# Fitting an antibody to the helices of LAMTOR2

The starting design is an antibody Fv that sits on a mostly helical face of its target, the Ragulator complex protein LAMTOR2 homolog from Caenorhabditis elegans. Every structure and binding change here is a model's prediction rather than an observation.

Target: MLKQKALVDVLGQVNTSGVDGSWLFNKEGLLLAYVGSEQKAVASNVSSALIASVWAALERRANDLKETILVLENGVIGCTLVARTMLLAVKADKSADLGMVRAKLHTLAAYLEQPILSISHDLG

Starting design: VH: QVQLQQWGAGLLKPSETLSLTCAVYGGSFEDSLWSWIRQPPGKGLEWIGEILDGEYPNYNPSLKSRVTMSVDTSKNQFSLKVSSVTAADTAVYFCARRDIYSIYMDVWGKGTTVTVSS VL: QSVLTQPPSASGTPGQRVSISCSGSSSNSGGLLVWWYQQLPGTAPKLLIFNTDKRPSGVPDRFSGSKSGTSASLAISGLRSEDEADYYCAAPDISLGGTVFGTGTKVTVL

The two are predicted to dock like this:
Amino acid sequence: MLKQKALVDVLGQVNTSGVDGSWLFNKEGLLLAYVGSEQKAVASNVSSALIASVWAALERRANDLKETILVLENGVIGCTLVARTMLLAVKADKSADLGMVRAKLHTLAAYLEQPILSISHDLG
Amino acid sequence: QVQLQQWGAGLLKPSETLSLTCAVYGGSFEDSLWSWIRQPPGKGLEWIGEILDGEYPNYNPSLKSRVTMSVDTSKNQFSLKVSSVTAADTAVYFCARRDIYSIYMDVWGKGTTVTVSS
Amino acid sequence: QSVLTQPPSASGTPGQRVSISCSGSSSNSGGLLVWWYQQLPGTAPKLLIFNTDKRPSGVPDRFSGSKSGTSASLAISGLRSEDEADYYCAAPDISLGGTVFGTGTKVTVL
Repeated sequence: MLKQKALVDVLGQVNTSGVDGSWLFNKEGLLLAYVGSEQKAVASNVSSALIASVWAALERRANDLKETILVLENGVIGCTLVARTMLLAVKADKSADLGMVRAKLHTLAAYLEQPILSISHDLG
Repeated sequence: QVQLQQWGAGLLKPSETLSLTCAVYGGSFEDSLWSWIRQPPGKGLEWIGEILDGEYPNYNPSLKSRVTMSVDTSKNQFSLKVSSVTAADTAVYFCARRDIYSIYMDVWGKGTTVTVSS
Repeated sequence: QSVLTQPPSASGTPGQRVSISCSGSSSNSGGLLVWWYQQLPGTAPKLLIFNTDKRPSGVPDRFSGSKSGTSASLAISGLRSEDEADYYCAAPDISLGGTVFGTGTKVTVL
């Protein structure tokens, strides 16, 4: 079972080098965990519900959607699927290197794959 | 099915620029990270960096100021440059492939020995 | 910066079981996700184990991986002289978005 403290810690690890927020949530937008600046999240008007809505819309048009990049006025959000059931998103400021942002996103997603699968089995 | 061939100059003087090339066979640059790793004589492996989709480099911070990676998509090749070399840069240099969704390096080049004279 | 520590050496006689540990720093508090490489003398590393305990096609089943907490292990059962090599664990570095390699273990077959 993935413990809340461990989840917050690993989400916090991704928040370096221009990445300032990370979210783990289900496809309906229900937040499981968030680490980051609340002031920057509010200023950008970004929520897990918004990201989940964009994912759902794109998933209907895509065959096997693996990633979305949302370009904001003052930054970017990368979002990917974890264990077919959860979404992981990271937010970076405008100066951040997109390759670094994508590398961090998918590295964290791969790290979370088995822990999240364990939660699904425990609850299901 | 992906295979990597690498080459470059193996003997350098201090302050010169190391330049290595890796050719990619049987694959494309999409959704892959193309990596460089080095191994000094008798020592372990050190990740230098990688480039995503041929566009977006990500470098080891300890080397970032001296390292440049680039891609030539028309030749299916990616390259490493390390500026201002010293004897500490003497090593075997490997290119490798990492799929962005699987995080391990599954294909490696055979290595290029680089010696920087003292 | 993450550090993956391995014993510098391990040895056994033919037929024995040898285990190699890989210990992460406390920055990897959700458990250790690792892969293992075998490096025969004078060659490039070869993927031996991925995702902690999975074997690629063509890797003998006498190689196995496991984890416990912040530690992972590679086990070689039925040790053979051809297993004499250097072995490296590797793990994601989440803060870099890249890879960290373990310090390496030389396996000697006595």

Numbering is sequential along each chain. Binder residues carry VH or VL, and unprefixed residues are the target's.

VH D53 forms a salt bridge with R102, while CDR-H3 lies against K66, H106 and A110. VL I94 nestles among Q13, V14, L108 and Y111, and CDR-L1 also reaches Y111. This design is the first reference, the best so far, on which a variant is built and against which it is judged.

## CDR-H2 and the light-chain loops

What happens with VH D53→W and VL L96→Y? Predicted binding is about the same, so the reference stays. Tryptophan gives up the salt bridge but hydrogen-bonds to R102 through backbone and leans on K66 and H106, perhaps an even trade. VL 96 only grazes M100 and K104 either way.

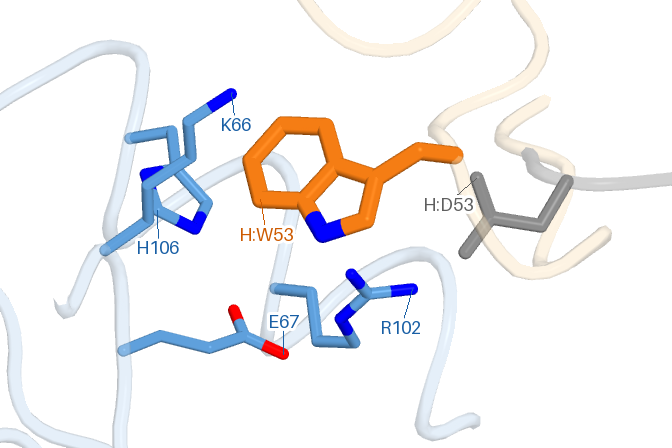
VH D53→W beside K66, E67, R102 and H106, with the old side chain gray, the new one orange and target residues blue. These views use one predicted model apiece and draw its polar contacts as dashes; the text counts only contacts that most of the models share.

What about VL G31→L with VL L33→I? The pair is predicted to strengthen binding and becomes the reference. VL 31 loses its backbone hydrogen bond to Y111, but VL 33 stays against that ring, and VH I103 and VL P92 join it. Better nonpolar enclosure of the tyrosine may explain the gain, though neither swap is tested alone.

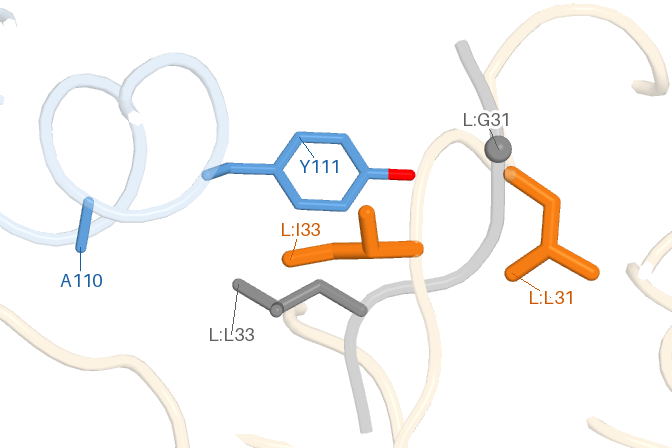
VL G31→L and VL L33→I beside A110 and Y111.

How do VH S102→G, VL I94→L and VL S95→R fare? This variant is more likely to bind, by the model, and all three swaps carry forward. VL 94 exchanges V14 for T107 while keeping Q13, L108 and Y111. VL 95 retains its backbone hydrogen bonds to T16 and K104, and VH 102 still just brushes A110. Such similar contacts leave the gain largely unexplained.

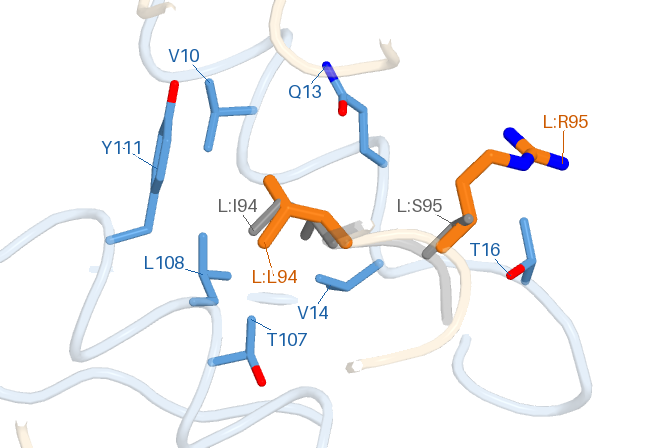
VL I94→L and VL S95→R among Q13, V14, T16, T107, L108 and Y111.

## CDR-L1 and CDR-L3

What follows from VL S29→V, VL L32→F and VL P92→I? They are predicted to weaken binding greatly and are dropped. In the reference, VL S29 skims D9 and Q13, VL L32 makes a backbone hydrogen bond to Y111, and VL P92 rests on its ring. The variant cannot be placed reliably, so its contacts cannot identify a culprit.

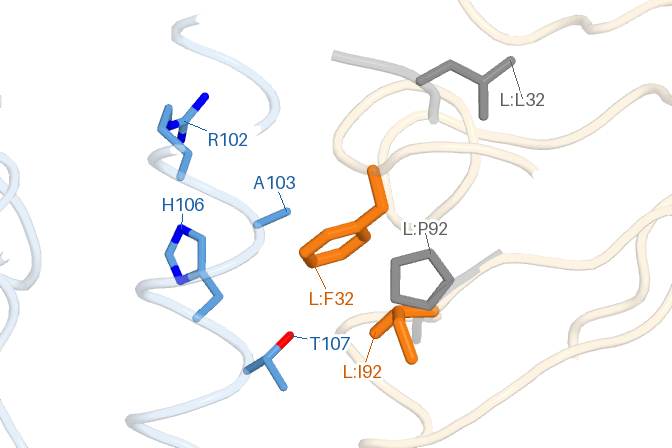
VL L32→F and VL P92→I with R102, A103, H106 and T107, the old binder overlaid on the new pose.

And if VL S29→V comes with VL G97→M? By the model, the variant is far less likely to bind, and the reference stands. VL G97 has a backbone hydrogen bond to T107, but no trustworthy pose shows what replaces it. Suspicion falls on the valine shared with the previous variant, whose branched side chain might distort CDR-L1.

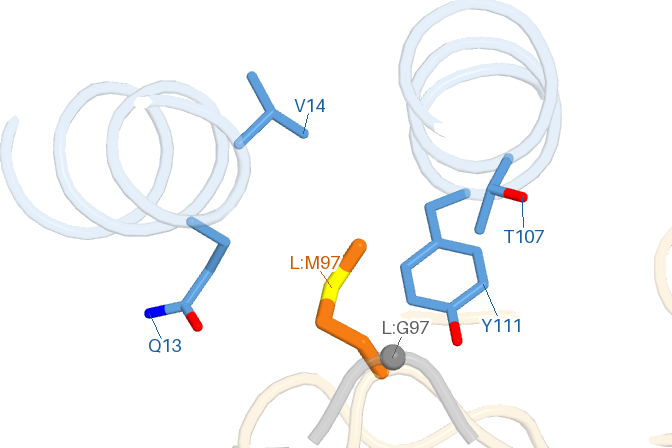
VL G97→M with Q13, V14, T107 and Y111, the old binder overlaid on the new pose.

What do VL N28→L and VL G30→E do? They leave predicted binding essentially level and are not kept. VL 28 has no lasting target contact either way. VL 30 goes from grazing A6 to a salt bridge with K3, but contacts elsewhere disappear, including VH R98's hydrogen bond to T107. The gain and losses may cancel.

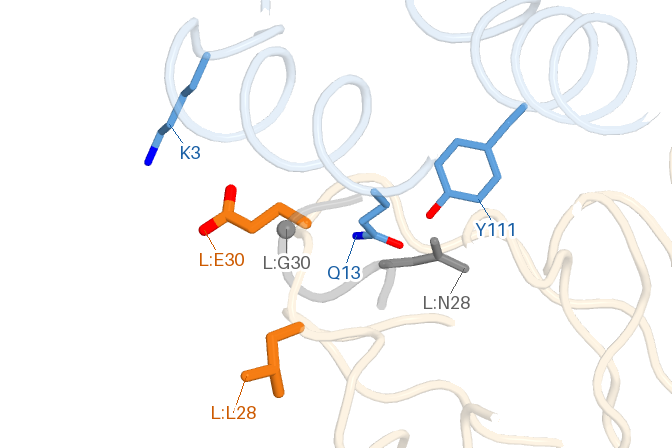
VL G30→E and VL N28→L with K3, Q13 and Y111.

## The heavy-chain loops and their neighbours

How does VH I103→L fare alongside VL T52→N? Binding is predicted to weaken sharply, so neither stays. VH 103 keeps A110 but shifts from Y111 to T107, and VH R98 loses its hydrogen bond to T107. VL 52 makes no stable contact before or after. Leucine matches isoleucine in size but branches farther from the backbone, which may unsettle CDR-H3.

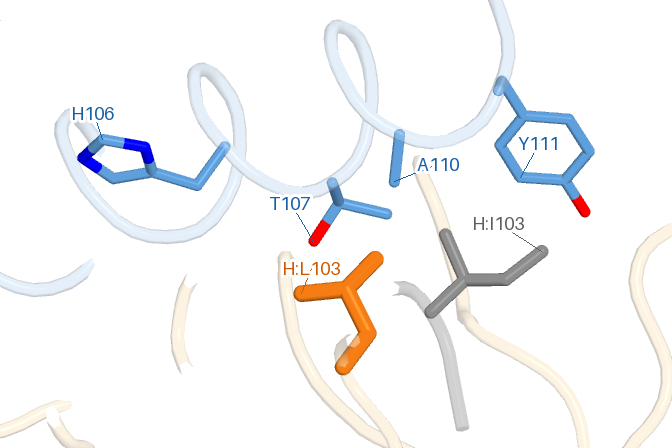
VH I103→L beside H106, T107, A110 and Y111.

What if VH I103→L comes instead with VH E30→S and VH G54→S? This variant is also much less likely to bind, by the model, and is discarded. Neither VH 30 nor VH 54 steadily engages the target, before or after. The leucine shifts as before, and the VH R98 bond vanishes again, making the shared swap the likelier cause.

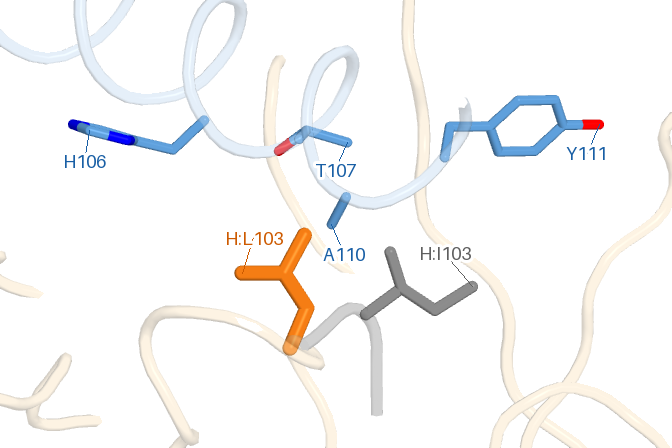
VH I103→L with H106, T107, A110 and Y111.

Where do VH N58→P, VH G102→I and VL R95→L lead? They are predicted to weaken binding, and the reference holds. VH 58 keeps A103 but trades M100 for G99 and R102. VH 102 remains marginal, and VL 95 replaces its hydrogen bond to T16 with packing. Elsewhere, VH K64 loses a salt bridge to D97, while VH D31 and VH D53 approach D64 and E67, respectively. Repulsion between these acids may contribute.

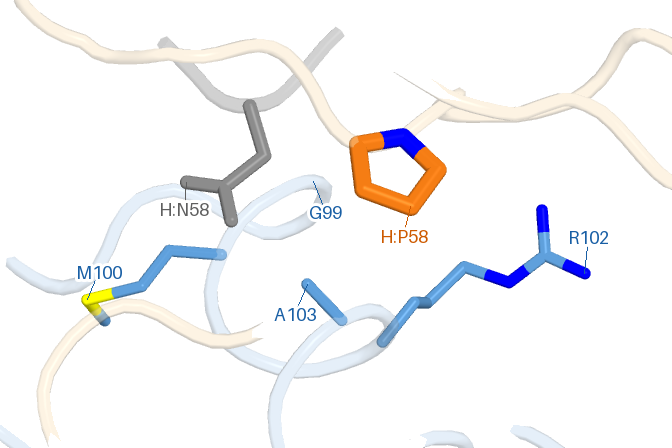
VH N58→P beside G99, M100, R102 and A103.

What comes of VH Y101→D and VL L96→E? The model finds binding about as likely, so the reference is unchanged. VH 101 leaves K66 and only skims H106 and A110, while VL 96 loses its faint touch on M100 and K104. New contacts, such as VH L52 against A103, may compensate.

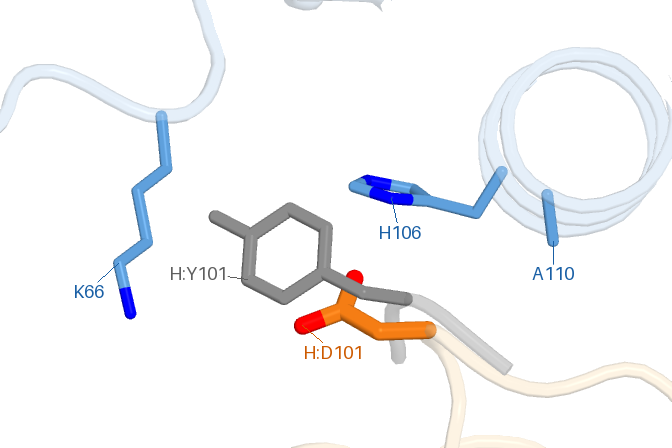
VH Y101→D with K66, H106 and A110.

## Along the helix from G99 to Y111

What happens when VL P92→I is paired with VL G97→M? Binding is predicted to strengthen, and this becomes the reference. VL 92 keeps Y111 and adds T107. VL 97 exchanges its backbone hydrogen bond for packing along A103, K104 and T107, a stretch that flexible, nonpolar methionine plausibly suits. Both swaps appear earlier beside VL S29→V, which further implicates the valine in those losses.

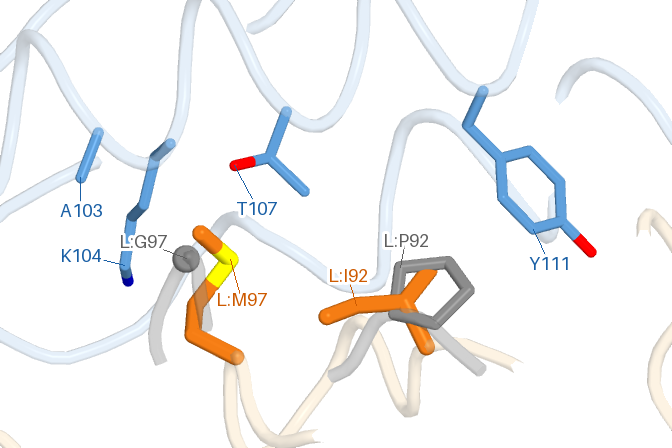
VL G97→M and VL P92→I beside A103, K104, T107 and Y111.

How about VH G54→S with VL L32→F? Predicted binding hardly moves, and neither is adopted. Serine gives the previously unengaged VH 54 a hydrogen bond to D97, while VL 32 still only brushes Y111. Losses elsewhere, including VL N28's bond to Q13, may offset the new one.

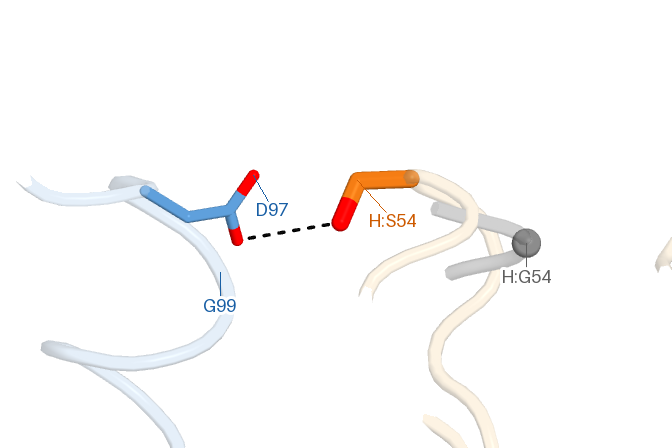
VH G54→S with D97 and G99, the old binder overlaid on the new pose.

What is the effect of VH I103→T, VL L32→Y and VL R95→G? The variant is less likely to bind, by the model, and is set aside. The smaller, more polar threonine keeps A110 but loses T107, and glycine barely reaches Q13, where arginine packs. VL 32 stays peripheral. Reduced packing at either shortened side chain could be responsible.

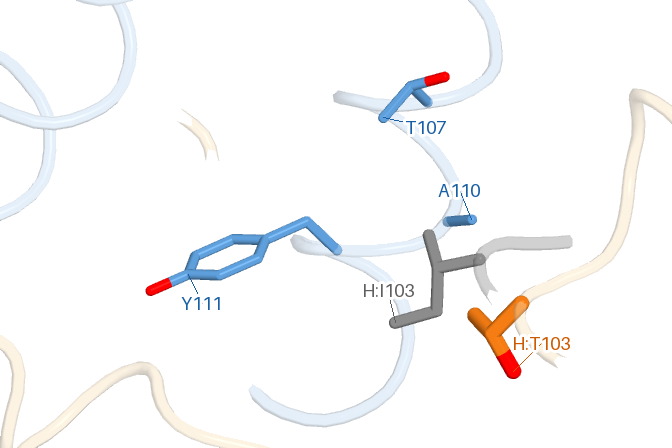
VH I103→T beside T107, A110 and Y111.

How does this reference respond to VH G54→S and VH I103→L? The pair is predicted to weaken binding and is dropped. Here the serine finds no steady partner. VH 103 keeps A110 and moves from T107 to Y111, the reverse of its earlier shift. That suggests side-chain shape matters more than which of those residues it touches.

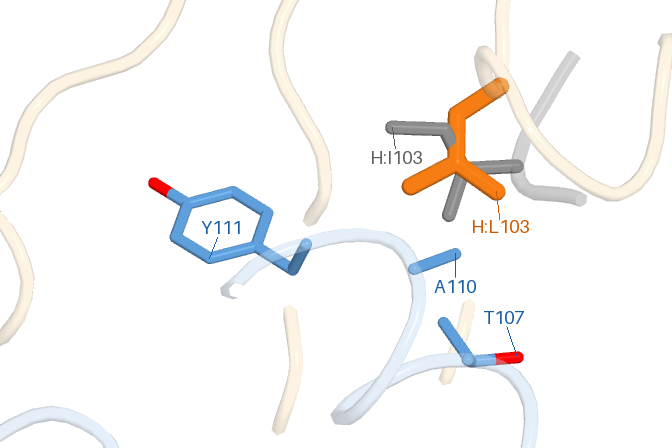
VH I103→L beside T107, A110 and Y111.

And VH I103→L together with VL S29→V and VL T52→N? By the model, binding becomes far less likely, so the reference remains. There, VH I103 rests on T107 and A110, VL S29 grazes A6, and VL T52 has no steady partner. The variant yields no dependable pose to compare, though its swaps all appear in earlier losses.

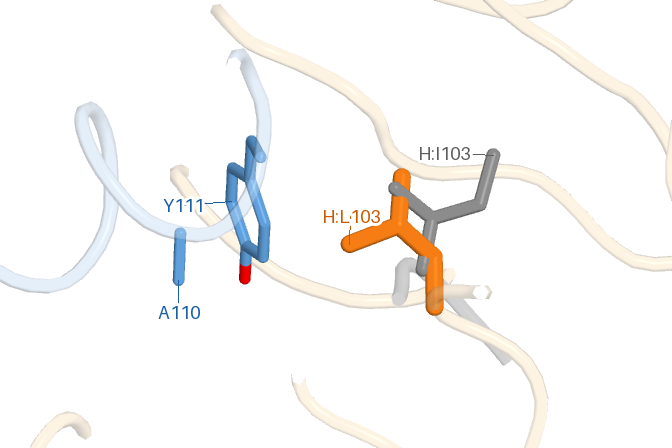
VH I103→L with A110 and Y111, the old binder overlaid on the new pose.

## The whole interface

The best design combines VH S102→G with VL G31→L, VL L33→I, VL P92→I, VL I94→L, VL S95→R and VL G97→M. By the model, it is far more likely to bind than the start.

Final design: VH: QVQLQQWGAGLLKPSETLSLTCAVYGGSFEDSLWSWIRQPPGKGLEWIGEILDGEYPNYNPSLKSRVTMSVDTSKNQFSLKVSSVTAADTAVYFCARRDIYGIYMDVWGKGTTVTVSS VL: QSVLTQPPSASGTPGQRVSISCSGSSSNSGLLIVWWYQQLPGTAPKLLIFNTDKRPSGVPDRFSGSKSGTSASLAISGLRSEDEADYYCAAIDLRLMGTVFGTGTKVTVL

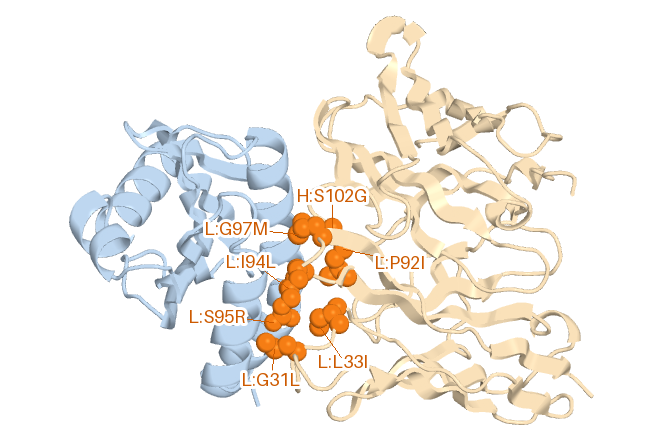
The final complex, with the target pale blue, the binder pale orange and side chains that differ from the start as orange spheres.

What does this target want? The predictions favor nonpolar coverage around T107 and Y111: leucine at VL 31 and VL 94, isoleucine at VL 33, VL 92 and VH 103, and methionine at VL 97. In the final complex, VL L31 also reaches L2, A6, V10 and P115, VL R95 lies against Q13, and VH I100 and VH Y101 cover H106. Polar contacts complete the site, with VH D31 and VH D53 pairing with R102, VH R98 bonding to T107, and VL N28 to Q13.

Because the swaps come in groups, individual blame remains an inference. Still, the predictions favor avoiding valine at VL 29, leucine or threonine at VH 103, and changes that crowd binder acids against D64 and E67 together. They show little reward for an added salt bridge or hydrogen bond at the rim when other contacts are lost.